Engineer: The target is phage tail assembly chaperone G from Clostridium cadaveris: MKITINNKEYKSVKMTRKYYKIYMEAFKQLENKEMYEDDDLDLMIKILVKLYDNNFTEDDINNELSVYEIVYNFMMLQENELLELNKKIEKAQKAFQKSKQ

The starting design is a nanobody: QVQLQQSGGGLVQAGGSLRLSCAASGRRLIILAMGWFRQAPGKEREFVGGIVHYSGMTTYADSVRGRFTISRDDAKATVYLQMNSLKPEDTAVYYCATITRVAPLLGSSNYGIWGQGTQVTVSS

Structure prediction before any mutation:
């Protein structure tokens, strides 16, 4: 997953079980909320810093990203895992069909 | 609670087109993807295609690739299935559904909220 802050591009860590657990603990606090308050945005920001290996700071996010961009990039961490899982499944299914020929 | 309202089905001649709609309301759940499924009489429910919510990436079953297109209108909270070059074998009840966790899109059991279904009938 990639994020652009102040015209610099950063890559997220591999979503290992360690990082997925950190992300999901935060996501569970947010999943039933109808509105995101400042504390919810603070939580998203902390998780973004951690999942990008502390290559930028909370202040970098607070000063450079809109509220929409914070929420978007937080949600994309999970959505990217969905995309990668389904790409691998499709690739494996195609390989299996070819081997059955 | 999220509810899915479908529309747009009907009867069409082979070679024709239809557009199905799936409108979401009551957005209390985070949605990761929307999927389209279909079930013909006497057959199991099958995956047609899906759209990932934030990126807008789409994927399709091989049987419909190149003929069907998924799109969305974020302002209306609506996902569309444009069905072109329709064949009699496309006759089925079509369903939209949502995934709220990381899971295989093609697996119908991974979807939590389902639309009511809409009949598509393609005559020869």
């Amino acid at each position: 997953m990639k994020i652009t802050i102040n015209n610099k591009e950063y890559k997220s860590v591999k979503m290992t079980r360690k990082y997925y657990k950190i992300y999901m603990e935060a996501f569970k606090q947010l999943e039933n909320k109808e509105m995101y308050e400042d504390d919810d945005l603070d939580l998203m920001i902390k998780i973004l810093v951690k999942l990008y290996d502390n290559n930028f700071t909370e202040d970098d996010i607070n000063n450079e990203l809109s509220v929409y961009e914070i929420v978007y990039n937080f949600m994309m961490l999970q959505e990217n895992e969905l995309l990668e899982l389904n790409k691998k499944i499709e690739k494996a299914q195609k390989a299996f069909q070819k081997s059955k020929q | 609670q999220v509810q899915l309202q479908q529309s747009g089905g009907g009867l069409v001649q082979a070679g024709g087109s239809l557009r199905l709609s799936c409108a979401a309301s009551g957005r209390r759940l985070i949605i990761l993807a929307m999927g389209w499924f279909r079930q013909a009489p006497g057959k199991e429910r099958e995956f047609v295609g899906g759209i990932v919510h934030y990126s807008g990436m789409t994927t399709y079953a091989d049987s419909v690739r190149g003929r069907f297109t998924i799109s969305r209108d974020d302002a209306k909270a609506t996902v569309y299935l444009q069905m072109n070059s329709l064949k009699p074998e496309d006759t089925a009840v079509y369903y939209c559904a949502t995934i709220t966790r990381v899971a295989p899109l093609l697996g119908s059991s991974n979807y939590g909220i389902w639309g009511q279904g809409t009949q598509v009938t393609v005559s020869s």

How does it sit on the target?

Analyst: All structures and effects on binding here are computed, not measured. Numbering is sequential along each chain, with no antibody scheme.

The nanobody lies against a mostly helical surface. In CDR1, I30 rests on target F27, E31 and M75, and L32 meets target Q78. In CDR2, V52, Y54 and M57 cover target Y72, M75, M76, E79 and L83. In CDR3, R101 forms a salt bridge with target E31, while V102 through L105 follow the target helix from Q78 to I89, with backbone hydrogen bonds to its N86.

Engineer: What does R27W do in the binder's CDR1?

Analyst: Predicted affinity is essentially unchanged. Neither arginine nor tryptophan holds a steady contact with the target here, which probably explains why trading a charge for an aromatic ring matters so little. The start remains the working design.

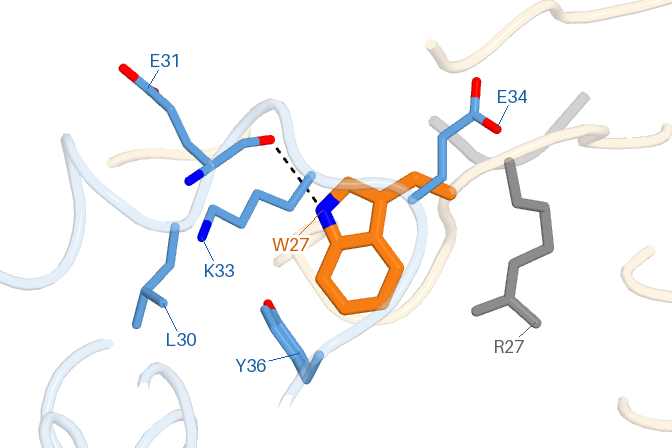
R27W near target L30, E31, K33, E34 and Y36, with the old side chain gray, the new one orange and target residues blue. Throughout, dashed lines are the polar contacts of just the one model drawn; the discussion ignores those that don't recur across predictions.

Engineer: And A33V/Y54F, across CDR1 and CDR2?

Analyst: Predicted affinity stays about level, so neither edit is kept. Valine settles against target L82, which alanine only grazes, and binder L32 reaches it too. Phenylalanine keeps the tyrosine's contacts with target Y72, M75, M76 and E79, suggesting that the hydroxyl adds little.

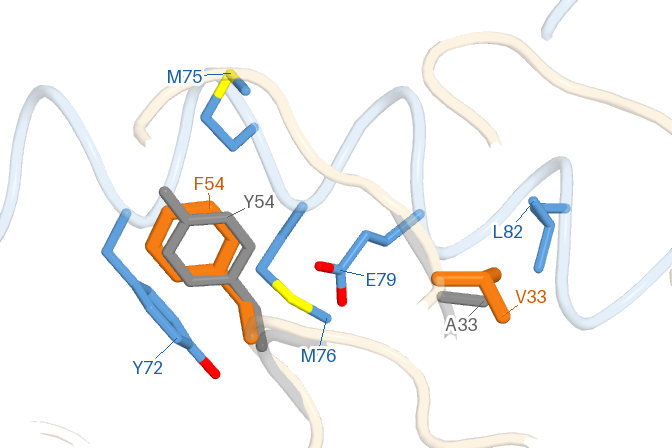
A33V/Y54F with target Y72, M75, M76, E79 and L82.

Engineer: How does L32W/Y54M fare?

Analyst: Predicted affinity decreases sharply. The design cannot be placed reliably on the target, so its contacts are unknown. Tryptophan may be too bulky where leucine meets target Q78, or methionine may poorly replace the ring lying across target Y72, M75 and M76.

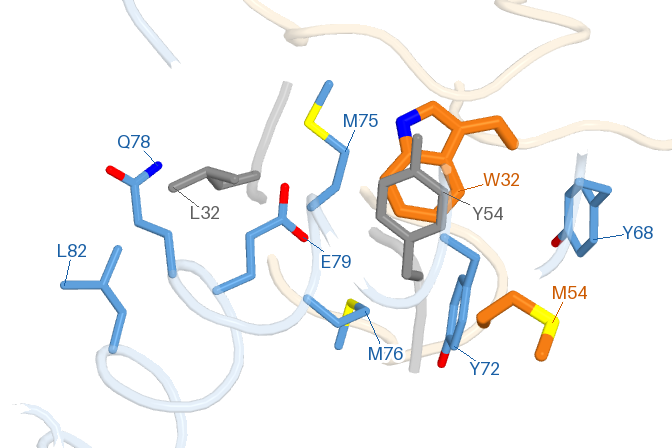
L32W/Y54M with target Y72, M75, M76, Q78, E79 and L82.

Engineer: What about I30G in CDR1?

Analyst: It gives a large increase in predicted affinity and becomes the working design. Isoleucine's packing against target F27, E31 and M75 gives way to a hydrogen bond between the backbones of the glycine and target E31. Binder L29 also gains contact with target L30. Having no side chain and more backbone freedom, glycine probably lets the loop draw closer.

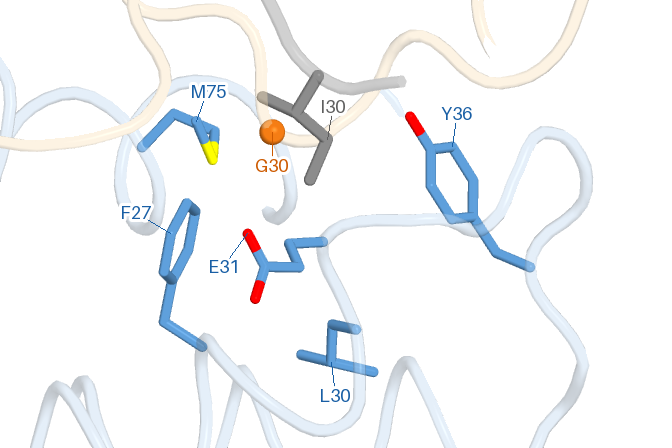
I30G with target F27, L30, E31, Y36 and M75.

Engineer: What happens with L32Q/V102N?

Analyst: Predicted affinity decreases steeply, and no dependable pose emerges. In the working design, L32 lies against target Q78, and V102 in CDR3 against target Q78, E81 and L82. Glutamine and glutamate have hydrocarbon stems that suit such nonpolar partners. The new amides may be costly to bury there, though their separate effects are unknown.

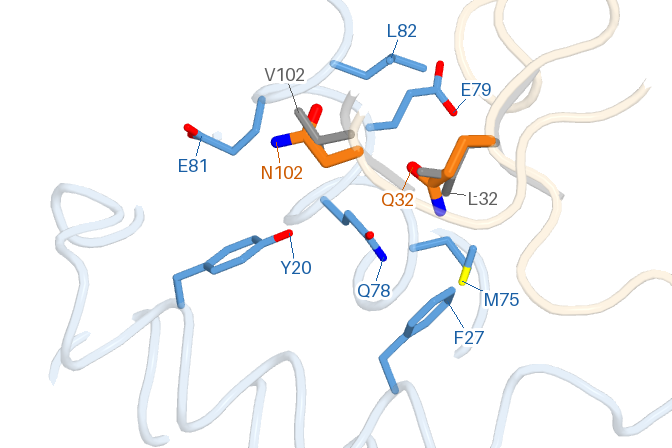
L32Q/V102N laid onto the earlier design's pose, near target Q78, E81 and L82.

Engineer: And L32N/L105T?

Analyst: This brings a large decrease in predicted affinity, with the binder's placement uncertain. Both leucines become shorter and more polar. That plausibly costs packing at target Q78 for position 32, and at target L82 and N86 for position 105 in CDR3, but either edit could dominate.

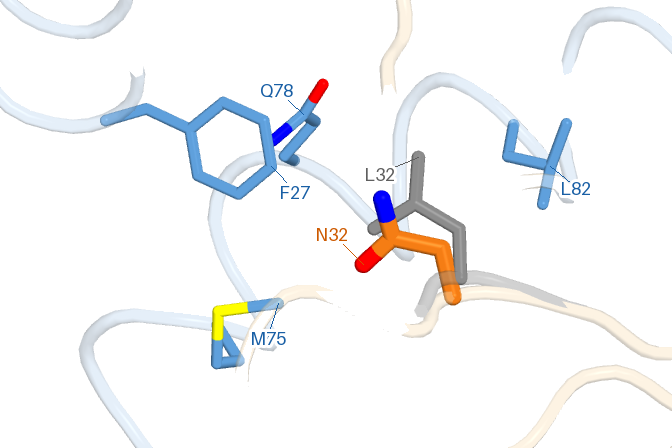
L32N laid onto the earlier design's pose, near target F27, M75, Q78 and L82.

Engineer: What does R101V do in CDR3?

Analyst: Predicted affinity decreases greatly. The working design's arginine lies against target M24 and pairs with target E31, whereas valine only brushes target Q78 and L82. Binder G30 also loses its backbone bond to target E31, and binder V102 leaves target L82. The long, positive side chain appears to steady both loops.

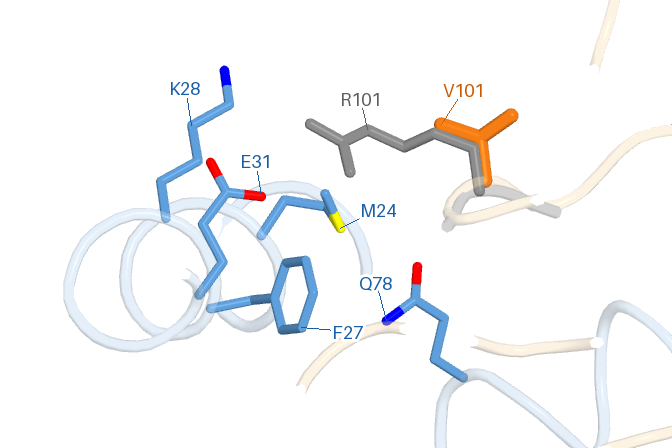
R101V with target M24, F27, K28, E31 and Q78.

Engineer: How about R28D in CDR1?

Analyst: Predicted affinity decreases. Arginine only skims target K33, and aspartate does make a hydrogen bond to the backbone of target N32. But binder L29 loses target L30 and M75, and binder G30 loses its backbone bond. The new bond seems to come at the expense of its neighbours' fit.

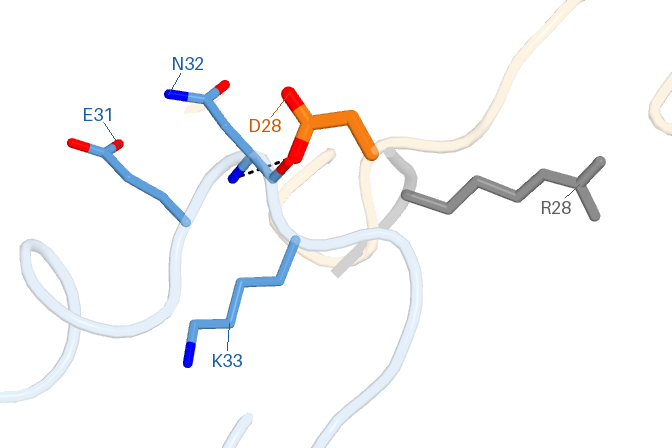
R28D with target E31, N32 and K33.

Engineer: What comes of R101T/V102T?

Analyst: The pair decreases predicted affinity. Binder T102 hydrogen-bonds to target Q78 and stays against target E81 and L82. Binder T101, however, makes only glancing contact, without the salt bridge to target E31, and binder D62 ends up near the like-charged target E90. The missing bridge is a likely cause, given R101V.

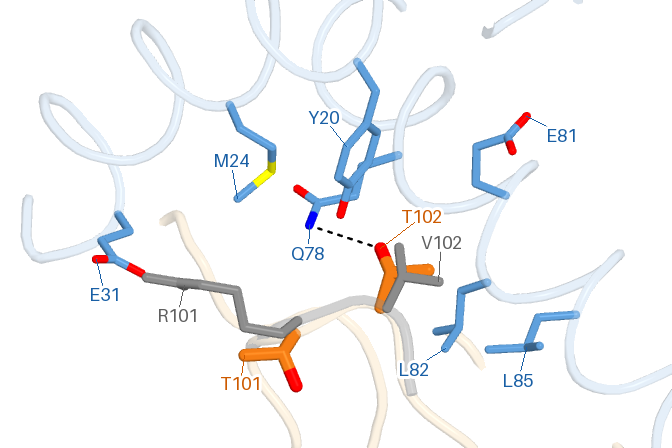
R101T/V102T with target M24, E31, Q78, E81 and L82.

Engineer: And A33I/T100S, in CDR1 and CDR3?

Analyst: Predicted affinity decreases here too. Isoleucine makes fuller contact with target L82, while serine, like threonine, hardly reaches target F27, E31 and Q78. Binder L29 loses target M75, which may contribute, but the contacts offer no clear explanation.

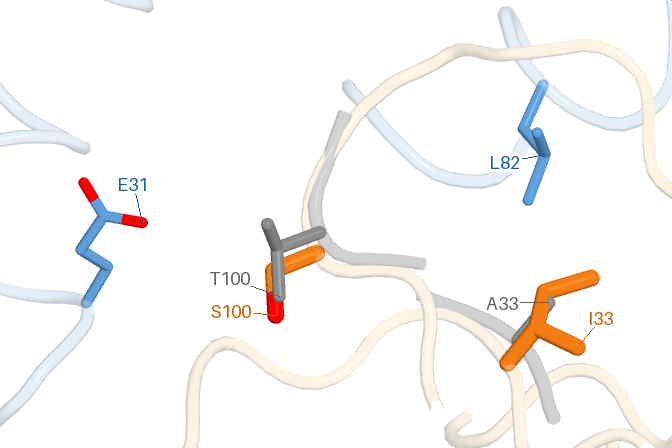
A33I/T100S with target E31 and L82.

Engineer: What is the effect of L29F/A103G?

Analyst: A decrease in predicted affinity. Binder L29 touches target L30, Y36 and M75 and bonds backbone to backbone with target K33. Phenylalanine reaches a broader patch, including target F27, M44, V71 and F74, but that backbone bond goes, as does the one from binder G30. Position 103 keeps its bond to target N86. Extra packing may not repay the lost backbone pairing, although a more flexible CDR3 could also contribute.

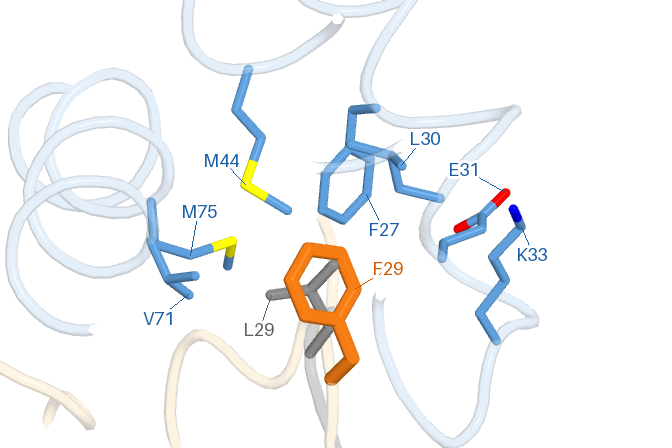
L29F with target F27, L30, E31, K33, M44, V71 and M75.

Engineer: How does G30N compare with the working design?

Analyst: Its predicted affinity decreases by a wide margin. Asparagine contacts target F27 and E31 and bonds to the latter's backbone, but through its side chain, in place of glycine's backbone pairing. Binder L29 moves from target L30 and M75 toward target E34, suggesting that the added side chain displaces the loop.

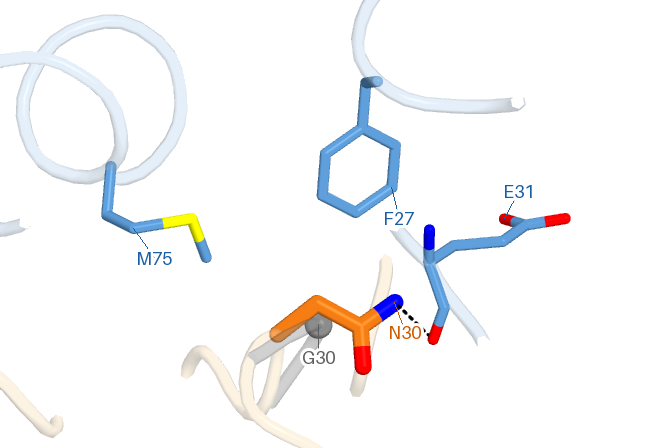
G30N with target F27, E31 and M75.

Engineer: What about R27W/R28T?

Analyst: Predicted affinity increases strongly, and both edits join I30G in the working design. Threonine hydrogen-bonds to the backbone of target E31 and nestles against target N32 and K33, where arginine makes only faint contact. At position 27, tryptophan merely grazes target K33 and E34, whereas arginine rests on the latter. Binder Y54 also picks up target V71.

R28T looks the likelier contributor, since R27W alone is neutral. That comparison uses the starting loop, though, so a joint effect remains possible.

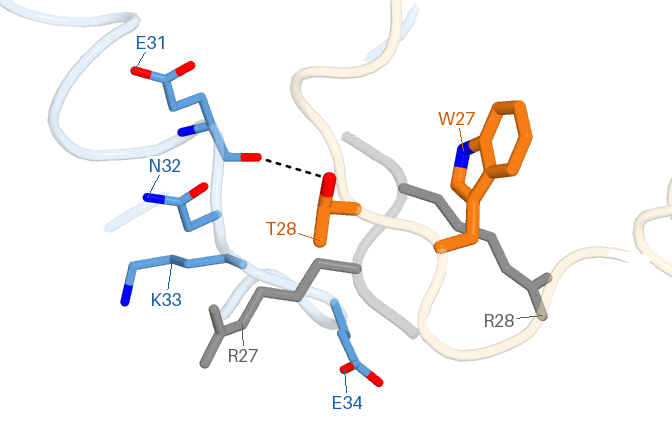
R27W/R28T with target E31, N32, K33 and E34.

Engineer: And G30W?

Analyst: There is a large decrease in predicted affinity. Tryptophan spreads over target F27, L30, E31, M44 and M75 and bonds to the target backbone at L30 and K33. Yet glycine's backbone pairing is gone, and binder T28 loses its hold on target E31, N32 and K33. Together with isoleucine and asparagine, this suggests that a side chain here unseats CDR1, however well it packs.

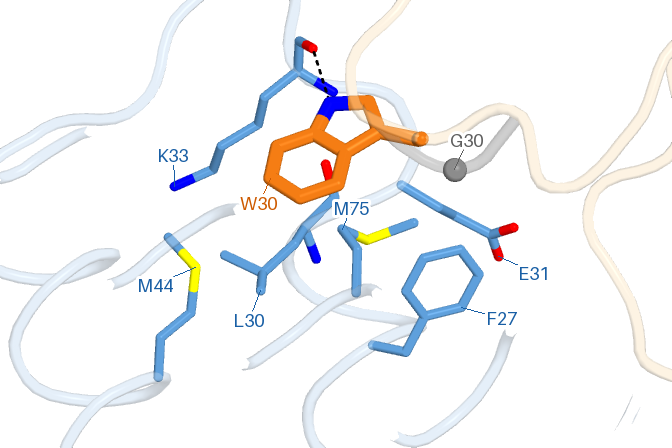
G30W with target F27, L30, E31, K33, M44 and M75.

Engineer: What does L32Y/A103V give?

Analyst: Predicted affinity decreases heavily, and the modelled pose is too uncertain to interpret. Tyrosine may crowd the leucine's place beside target Q78. Valine, branched close to the main chain, could also disturb the backbone bond that binder A103 makes to target N86.

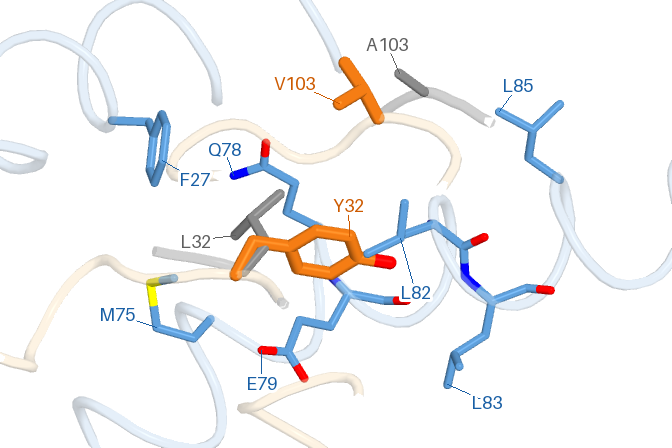
L32Y/A103V laid onto the earlier design's pose, near target M75, Q78, L82 and L85.

Engineer: And L32Y/V52F?

Analyst: Again predicted affinity decreases sharply, with no trustworthy placement. Binder V52 sits against target E79, L82 and L83, and L32 against neighbouring target Q78, so both rings would have to fit along the same stretch of helix. Every design that replaces L32 shares this outcome, which points to that position, though it is never edited alone.

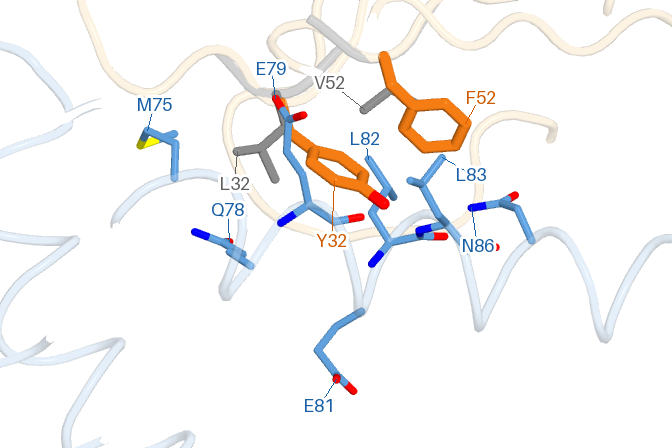
L32Y/V52F laid onto the earlier design's pose, near target Q78, E79, L82 and L83.

Engineer: What happens with V52Y/M57Q in CDR2?

Analyst: Predicted affinity increases, and the working design takes both edits. Tyrosine covers target E79, L82 and L83 as valine does, and glutamine keeps methionine's contact with target L83. The differences lie nearby: target E79 gains hydrogen bonds from binder S55 and the backbone of binder H53, while binder Y54 shifts its packing from target V71 and E79 to M76. The loop may settle better around the glutamate, but neither edit can be credited alone.

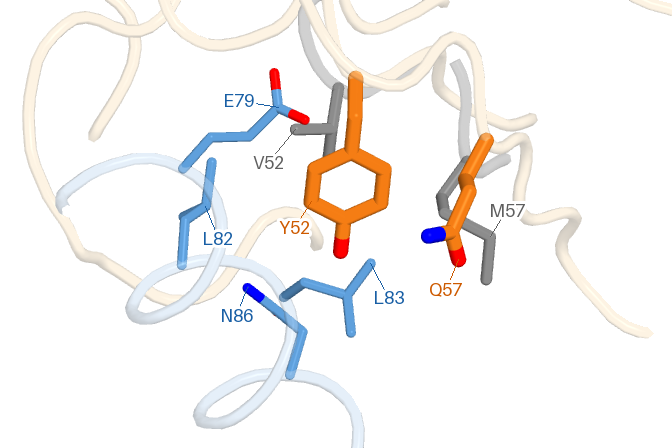
V52Y/M57Q with target E79, L82, L83 and N86.

Engineer: How does Y52Q/Y54V fare?

Analyst: Predicted affinity decreases greatly, so the edits are dropped. Glutamine hydrogen-bonds to target E79 and to the target backbone at E79 and L83, and valine still touches target Y72, M75 and M76. Binder V102 loses target L85, but the contacts hardly explain so large a change. Perhaps the smaller side chains cover the helix less fully than the rings.

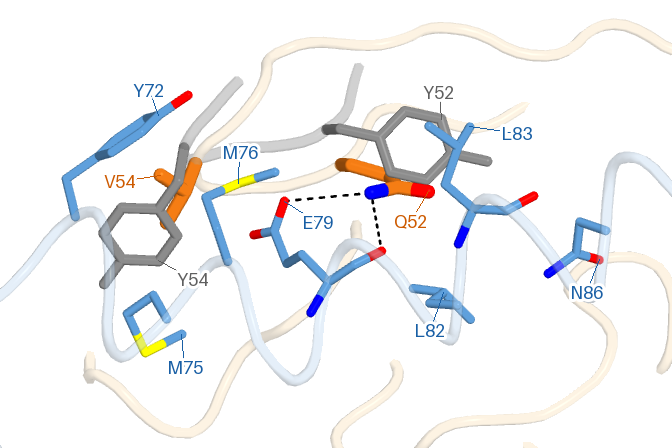
Y52Q/Y54V with target Y72, M75, M76, E79, L82 and L83.

Engineer: Which design is best overall?

Analyst: The one carrying R27W/R28T/I30G/V52Y/M57Q, with a confidently modelled interface and a large increase in predicted affinity over the start: QVQLQQSGGGLVQAGGSLRLSCAASGWTLGILAMGWFRQAPGKEREFVGGIYHYSGQTTYADSVRGRFTISRDDAKATVYLQMNSLKPEDTAVYYCATITRVAPLLGSSNYGIWGQGTQVTVSS

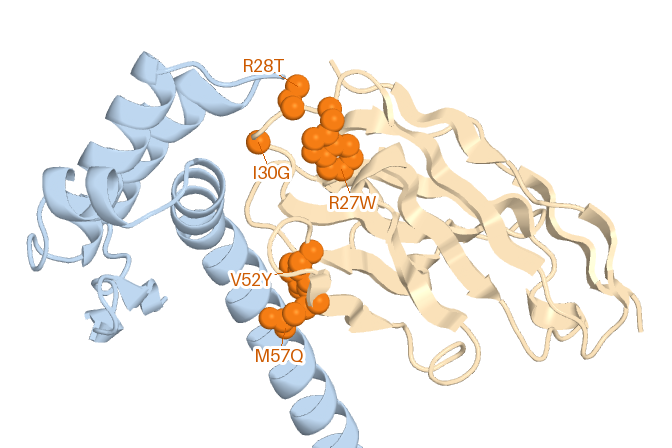
The whole final complex, with the target pale blue, the binder pale orange and side chains that differ from the start as orange spheres.

Engineer: What does this target want from a binder?

Analyst: The predictions favor a CDR1 that pairs backbone to backbone with target E31 and K33. That means glycine at binder position 30, leucine at 29 and threonine at 28, the last seen only alongside W27. They also favor keeping binder L32 against target Q78 and L82.

In CDR2, they favor Y52 together with Q57 over target L83, an aromatic ring at 54 across target Y72, M75 and M76, and hydrogen bonds around target E79. In CDR3, they favor arginine at 101 to reach target E31, then nonpolar V102, P104 and L105 along the helix, with backbone bonds to target N86.

They disfavor a side chain at binder position 30, short neutral residues at 101 and, judging from paired edits, aromatic or polar replacements at 32. Above all, they disfavor adding local contacts at the cost of the backbone bonds that seat CDR1.